The target was a Drosophila acylphosphatase, an enzyme that hydrolyses acyl phosphates. The site was a largely helical surface bordered by loops and strands, and the binder was an antibody Fv. All structures and binding effects described here were predicted by computation, and none was measured.

Target sequence: MSEAKAEAKAETKGMVMMSCDFQIKGQIPKEAFELFAAAQAQILGLRGYIMQVSENCFQGQLQGPQLVIETFKQVILSVAEYVAAVKEFVITNLTAIQECSYKTFEVKSTDDCDPQCATTAEPKAQDEPH

Starting antibody: VH: EVKLEESGGGLVQPGGSMKLSCVASGFKFELHKKNWVRQSPEKGLEWVAEIEYYGGKYVTYYAESVKGRFTISSDKSKRSVYLQMNNLRAEDTGIYFCSLLNVVLNYWGQGTLVTVSS VL: QAVVTQESALTTSPGETVTLTCRSSTGAITKYHMVNWVQEKPDHLFTGLIGGTTIRMPGVPARFSGSLIGDKAALTITGAQTDDEAIYFCALIELDYKVFGGGTKLTVL

This is the structural model for those sequences.
Amino acid sequence: MSEAKAEAKAETKGMVMMSCDFQIKGQIPKEAFELFAAAQAQILGLRGYIMQVSENCFQGQLQGPQLVIETFKQVILSVAEYVAAVKEFVITNLTAIQECSYKTFEVKSTDDCDPQCATTAEPKAQDEPH
Amino acid sequence: EVKLEESGGGLVQPGGSMKLSCVASGFKFELHKKNWVRQSPEKGLEWVAEIEYYGGKYVTYYAESVKGRFTISSDKSKRSVYLQMNNLRAEDTGIYFCSLLNVVLNYWGQGTLVTVSS
Amino acid sequence: QAVVTQESALTTSPGETVTLTCRSSTGAITKYHMVNWVQEKPDHLFTGLIGGTTIRMPGVPARFSGSLIGDKAALTITGAQTDDEAIYFCALIELDYKVFGGGTKLTVL
């Protein structure tokens, strides 16, 4: 009886829950961008957070299926050409998770993180590591 | 305003080659995925290929029906996207559209007709 | 590979609500799938309506909405207008490929 359930998992490769870090760079108006990004993530059912870490940089975490994470990136890149001057959207540390650690998608401030969160070491500029 | 202008279609024999071009304006060229989509009476709309420039590297994807025969490329300085089509078959006949096909931007060119016929 | 299926034709009248559906051969379309909706008008004029299953694109009239209904994706036109007469395609978006449905011809009489 439980054996038949294994066949259903092959129908959608995007059903595995993932966690990743992300970084967005550009000269982006803070007030509009963070609220817009959080609203889009919430509509898509993604969990995690976004936080402005410097004048030209936002970072955070996304939790959800990989296809939905990619959709969020594409939404930000598409609207950002209209609304904000995004130069870069980098995803790192994409890994499978058993369950989400966030209940929703939040906007955080630097006051909510320890000091090491306020500055991000520059990761590789590539879409996928080796 | 986003504009996409295709060119390079025409008549070609089976086994032949053809290169399509698309000149694009009105958006930050490197930030968006660019696509080729084709339409035929027999198959309807069929996605063909996608290219993205990210972190100094081009990333490409192809439909299974064209892998190994078609190559998508781009040139930022000319604001152009290309589709090199080799070893053409009758089933490749259709109207080919350059497109910004993503979840927010759906812009399509006017299309260029490719006819593969003996 | 998935086969995406749509109604071949639907007829409605001005002011009525009409719903077009999109089904995948590989199973239910859920909140974890991505479905786009595109309108084709004569001379191959394509206009994107919905992305991410539910997100209305900028400039698209509010009468167009995307949703999930049962195991299908749906495009609903609330208060159809005569210039909504067109062919409507859905596309199932995967990480490395996209599949279009056959299109629904909507007639508004």

Heavy and light chain residues carry the prefixes H: and L:, and unprefixed residues belong to the target. Numbering is sequential along each chain. Each mutant was compared with the parent sequence, the best design up to that point.

## Mutant 1: H:Lys28Asn

H:Lys28Asn, in CDR-H1, was predicted to be neutral. The lysine had only grazed Ala85 and Val86, and asparagine made no lasting contact. The pose shifted, with H:His32 losing its hold on Leu77 and Ser78 through a backbone hydrogen bond and packing, respectively, while L:Tyr32 reached Val68. The parent sequence was kept.

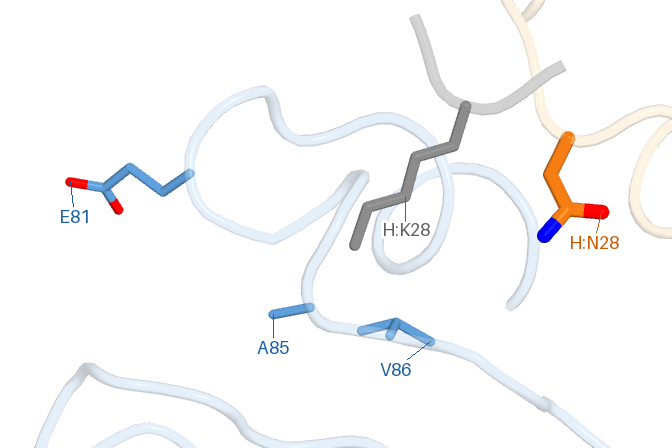
H:Lys28Asn near Ala85 and Val86, with the old side chain gray, the new one orange and target residues blue. Dashes in these pictures mark polar contacts in a single prediction; only those that persist from model to model count as bonds in the text.

## Mutant 2: L:Met34Ile

With L:Met34Ile in CDR-L1, predicted affinity was essentially unchanged. Isoleucine packed against Leu67 and Thr71 as methionine had, apparently supplying an equivalent nonpolar surface. H:Val104 gained contact with Thr71, while H:His32 and H:Leu105 left Ser78. Methionine stayed.

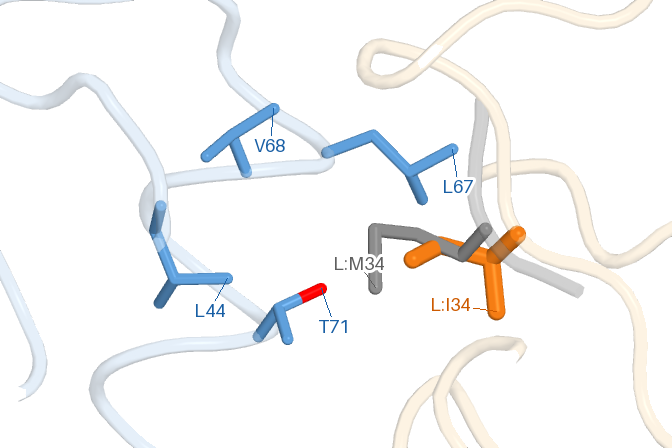
L:Met34Ile beside Leu67 and Thr71.

## Mutant 3: L:Met34Leu

L:Met34Leu came out far behind in the prediction. The complex could no longer be modelled reliably, so no new contacts could be read. Leucine branches one carbon farther out than isoleucine, and that shape may have fitted poorly against Leu67 and Thr71. Hydrophobicity alone could not explain the difference.

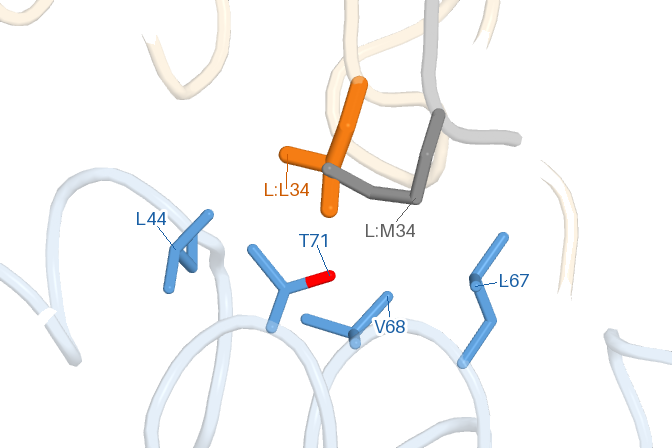
L:Met34Leu with Leu44, Leu67, Val68 and Thr71.

## Mutant 4: H:Val104Lys

H:Val104Lys, in CDR-H3, was expected to reduce affinity sharply. Valine had rested on Val75 and Ser78, whereas the mutant had no dependable pose. A long, charged side chain was probably a poor substitute for compact nonpolar packing, since burying a charge without a partner is costly.

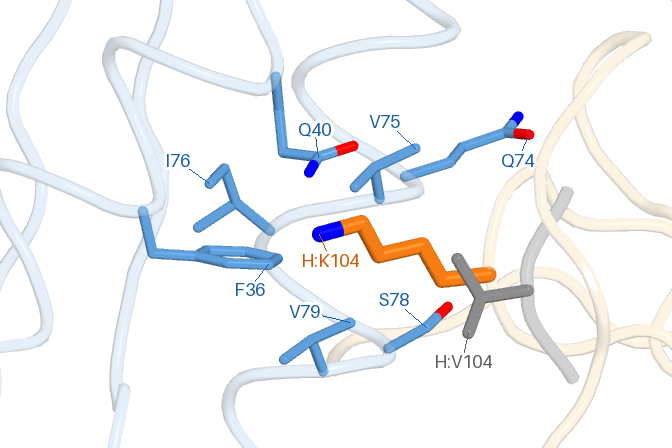
H:Val104Lys laid onto the parent pose, near Gln74, Val75 and Ser78.

## Mutant 5: H:Glu52His

The CDR-H2 substitution H:Glu52His was predicted to be strongly deleterious. The glutamate had sat close to Glu70, so removing it might have relieved charge repulsion, yet no convincing complex emerged. The contacts did not explain this. The glutamate may have helped position nearby H:Lys33, which formed a salt bridge with Glu70.

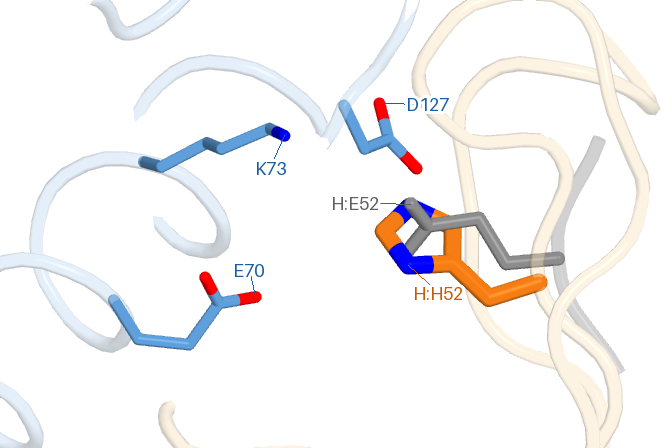
H:Glu52His superimposed on the parent pose, with Glu70, Lys73 and Asp127.

## Mutant 6: L:Lys31Arg

L:Lys31Arg, in CDR-L1, came out ahead in the prediction and became the parent sequence. Lysine had only brushed Val68, while arginine formed a salt bridge with Glu11. Its broad guanidinium group may have reached polar partners more readily. The pose also moved, bringing L:Tyr32 onto Val68 and breaking the hydrogen bond from H:His32 to the Leu77 backbone, so the bridge may not have been the whole cause.

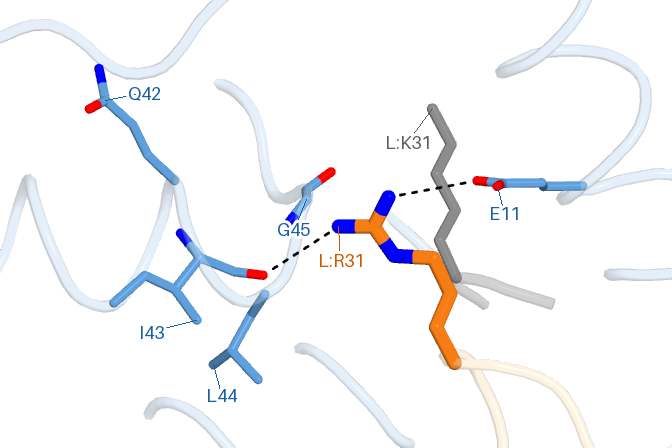
L:Lys31Arg with Glu11, Gln42 and Ile43.

## Mutant 7: L:Ile55Phe

Predicted affinity was lower with L:Ile55Phe, in CDR-L2. Isoleucine had made only marginal contact with Val75, and phenylalanine packed against both Leu44 and Val75. However, H:Asn102 lost its hydrogen bond and packing with Gln74. The ring seemed to gain local contact at the expense of a more useful interaction, and it was not retained.

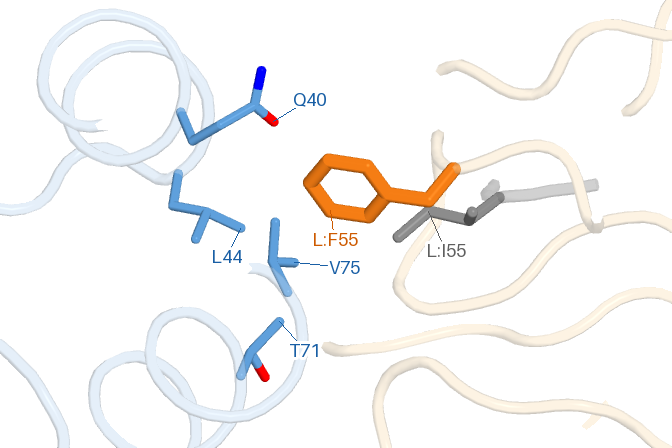
L:Ile55Phe near Leu44 and Val75.

## Mutant 8: H:Asn102Met

H:Asn102Met, in CDR-H3, fell far behind in the prediction. Methionine lay against Glu70 and Gln74 but could not reproduce the hydrogen bond from the asparagine amide to Gln74. Neighboring H:Val103 also lost contact with both residues. Together with the previous mutant, this suggested that the polar pairing with Gln74 helped seat the loop.

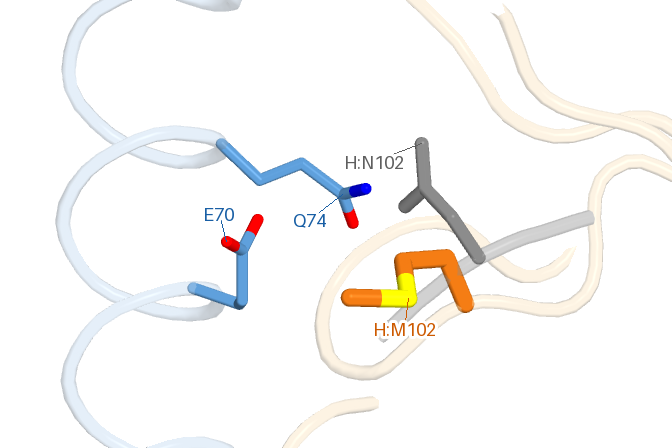
H:Asn102Met beside Glu70 and Gln74.

## Mutant 9: H:Leu105Tyr

H:Leu105Tyr, also in CDR-H3, was expected to reduce affinity. Leucine had only skimmed Ser78 in this parent sequence, whereas tyrosine packed against it and hydrogen-bonded to Glu81. These added contacts did not account for the outcome, although an exposed hydrogen bond often gains little over bonding to water. Leucine was kept.

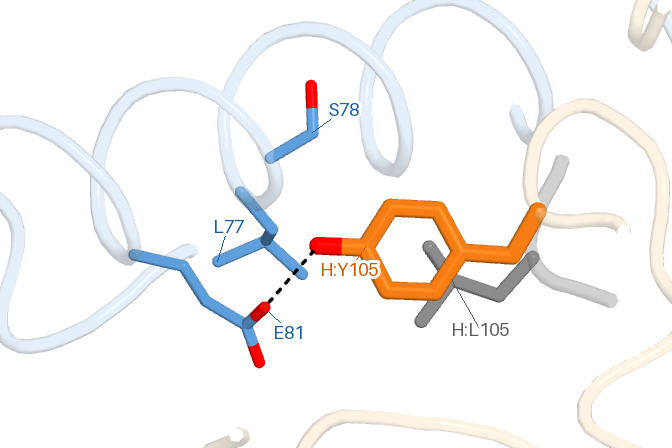
H:Leu105Tyr with Leu77, Ser78 and Glu81.

## Mutant 10: H:Val104Gly

Predicted affinity was much lower for H:Val104Gly. Valine had packed against Gln74 and Val75, and without it the antibody found no reliable placement. Glycine removes the side chain and loosens the backbone. Considered alongside the lysine mutant, this pointed to a need for a compact nonpolar group here.

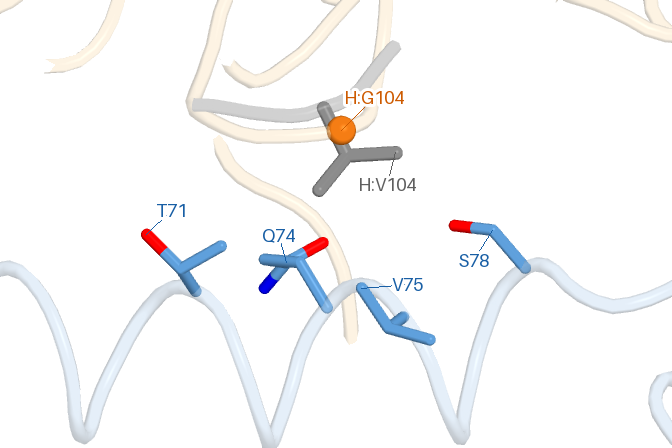
H:Val104Gly near Gln74, Val75 and Ser78.

## Mutant 11: L:Leu95Tyr

L:Leu95Tyr, in CDR-L3, was predicted to be highly deleterious. Leucine had fitted against Gln66, Leu67 and Glu70, while the tyrosine mutant gave no trustworthy pose. The larger, rigid ring probably could not be accommodated against this part of the helix.

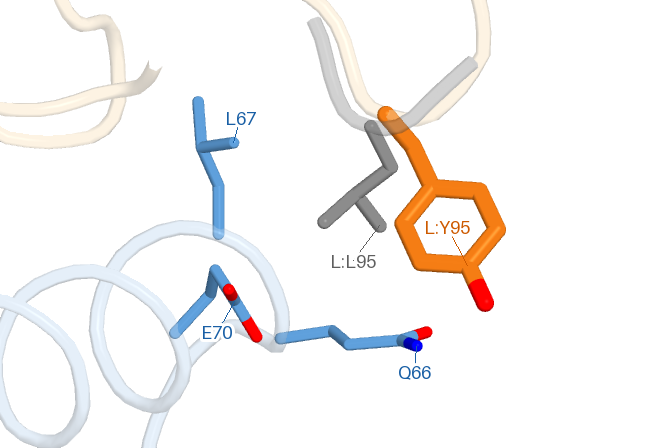
L:Leu95Tyr laid onto the parent pose, with Gln66, Leu67 and Glu70.

## Mutant 12: H:Val103Thr

H:Val103Thr, in CDR-H3, was expected to enhance affinity and was carried forward. Valine had contacted Leu67, Glu70, Thr71 and Gln74. Threonine kept the packing on Leu67 and Thr71 and added a hydrogen bond to Thr71. Replacing a methyl with a hydroxyl preserves the branched shape, so it plausibly satisfied a polar partner without crowding the interface.

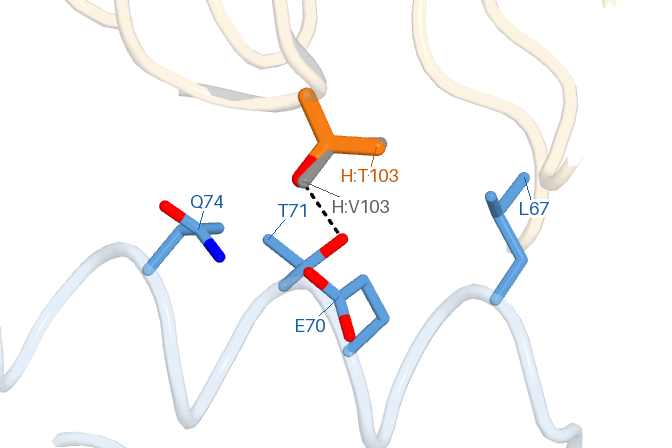
H:Val103Thr among Leu67, Glu70, Thr71 and Gln74.

## Mutant 13: L:Arg31Leu

L:Arg31Leu came out level in the prediction. In the current parent sequence, arginine hydrogen-bonded to the Ile43 backbone instead of pairing with Glu11. Leucine only grazed Val68, but L:Glu94 gained contact with Thr12, and L:Leu95 with Lys13 and Gly14, perhaps compensating. A positive charge therefore seemed dispensable, although arginine was retained.

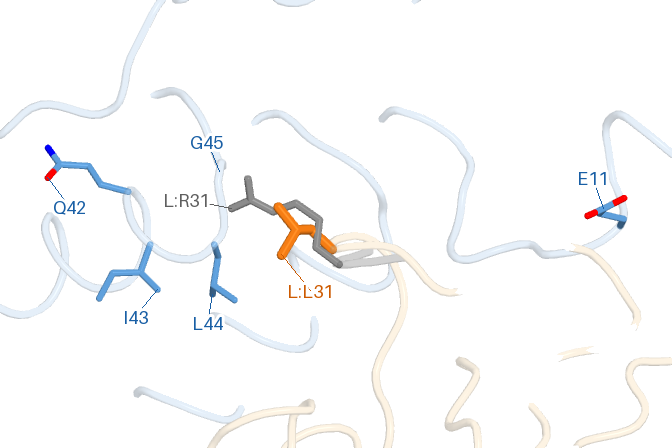
L:Arg31Leu with Glu11, Ile43 and Leu44.

## Mutant 14: H:Gly56Leu

H:Gly56Leu, in CDR-H2, left predicted affinity about the same. Neither residue made steady contact with the target, so the added side chain apparently had nothing to pack against. The parent sequence stood.

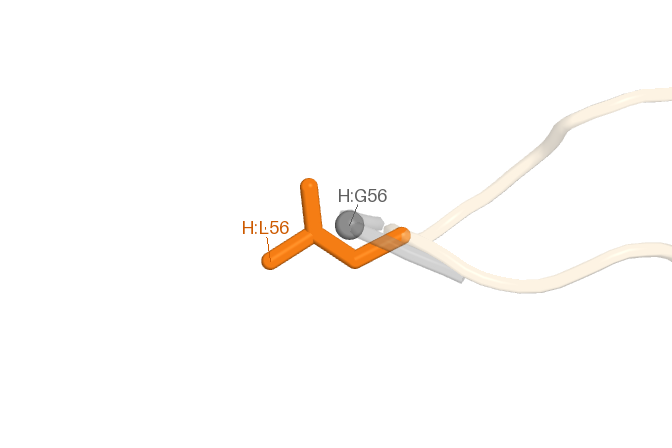
H:Gly56Leu, with no target residue close enough to be drawn.

## Mutant 15: H:Gly55Tyr

The adjacent substitution H:Gly55Tyr was predicted to be neutral. Glycine had made no persistent contact, while tyrosine hydrogen-bonded to the Phe89 backbone and packed against Val90. The cost of losing glycine's flexibility may have offset these peripheral contacts. Tyrosine was not adopted.

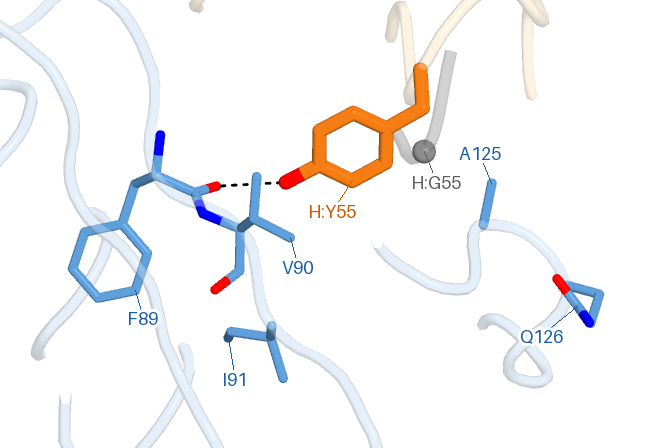
H:Gly55Tyr near Phe89, Val90 and Ile91.

## Mutant 16: L:Tyr32Asn

Predicted affinity was higher with L:Tyr32Asn, in CDR-L1, and the substitution was kept. Tyrosine had touched Glu11, Thr12, Met15, Pro65 and Val68. Asparagine retained Met15, Pro65 and Val68, while L:Leu95 gained packing against Lys13 and Gly14. The smaller side chain may have eased the fit against the target's N-terminal segment. The same L:Leu95 contacts had appeared in the neutral L:Arg31Leu mutant, so they were unlikely to be the full explanation.

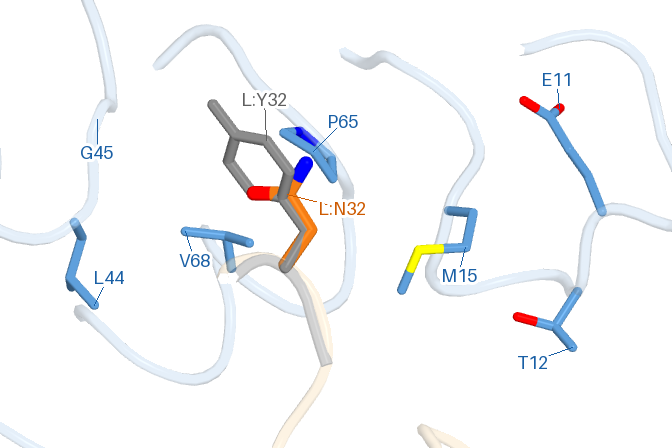
L:Tyr32Asn with Glu11, Thr12, Met15, Pro65 and Val68.

## What the target favored

The best design combined L:Lys31Arg, H:Val103Thr and L:Tyr32Asn. It came out far ahead of the starting antibody in the prediction, and its interface was modelled with confidence.

Final antibody: VH: EVKLEESGGGLVQPGGSMKLSCVASGFKFELHKKNWVRQSPEKGLEWVAEIEYYGGKYVTYYAESVKGRFTISSDKSKRSVYLQMNNLRAEDTGIYFCSLLNTVLNYWGQGTLVTVSS VL: QAVVTQESALTTSPGETVTLTCRSSTGAITRNHMVNWVQEKPDHLFTGLIGGTTIRMPGVPARFSGSLIGDKAALTITGAQTDDEAIYFCALIELDYKVFGGGTKLTVL

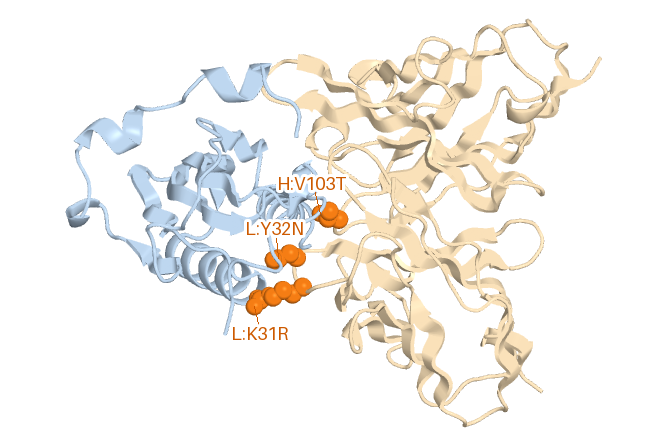
The whole final complex, with the target pale blue, the antibody pale orange and side chains that differ from the start as orange spheres.

The modelled interface centered on the helix from Gln66 to Ser78. Here the predictions favored small polar side chains with matching partners: H:Asn102 for Gln74 and H:Thr103 for Thr71. Around them, they favored well-fitted nonpolar groups: H:Val104 on Gln74 and Val75, L:Leu95 on Gln66 and Leu67, and methionine or isoleucine at L:34 on Leu67 and Thr71. H:Lys33 paired with Glu70, though it was never varied, and nearby H:Glu52 was preferred to histidine despite its like charge.

Toward the edge, the predictions favored asparagine over tyrosine at L:32. At L:31, arginine came out ahead of lysine and level with leucine, while the substitutions at H:28, H:55 and H:56 made little difference.

The predictions argued against larger aromatic residues at L:55, L:95 and H:105, lysine or glycine at H:104, leucine at L:34 and methionine at H:102. Overall, they favored close fit and well-placed hydrogen bonds along the central helix over added bulk or extra contacts.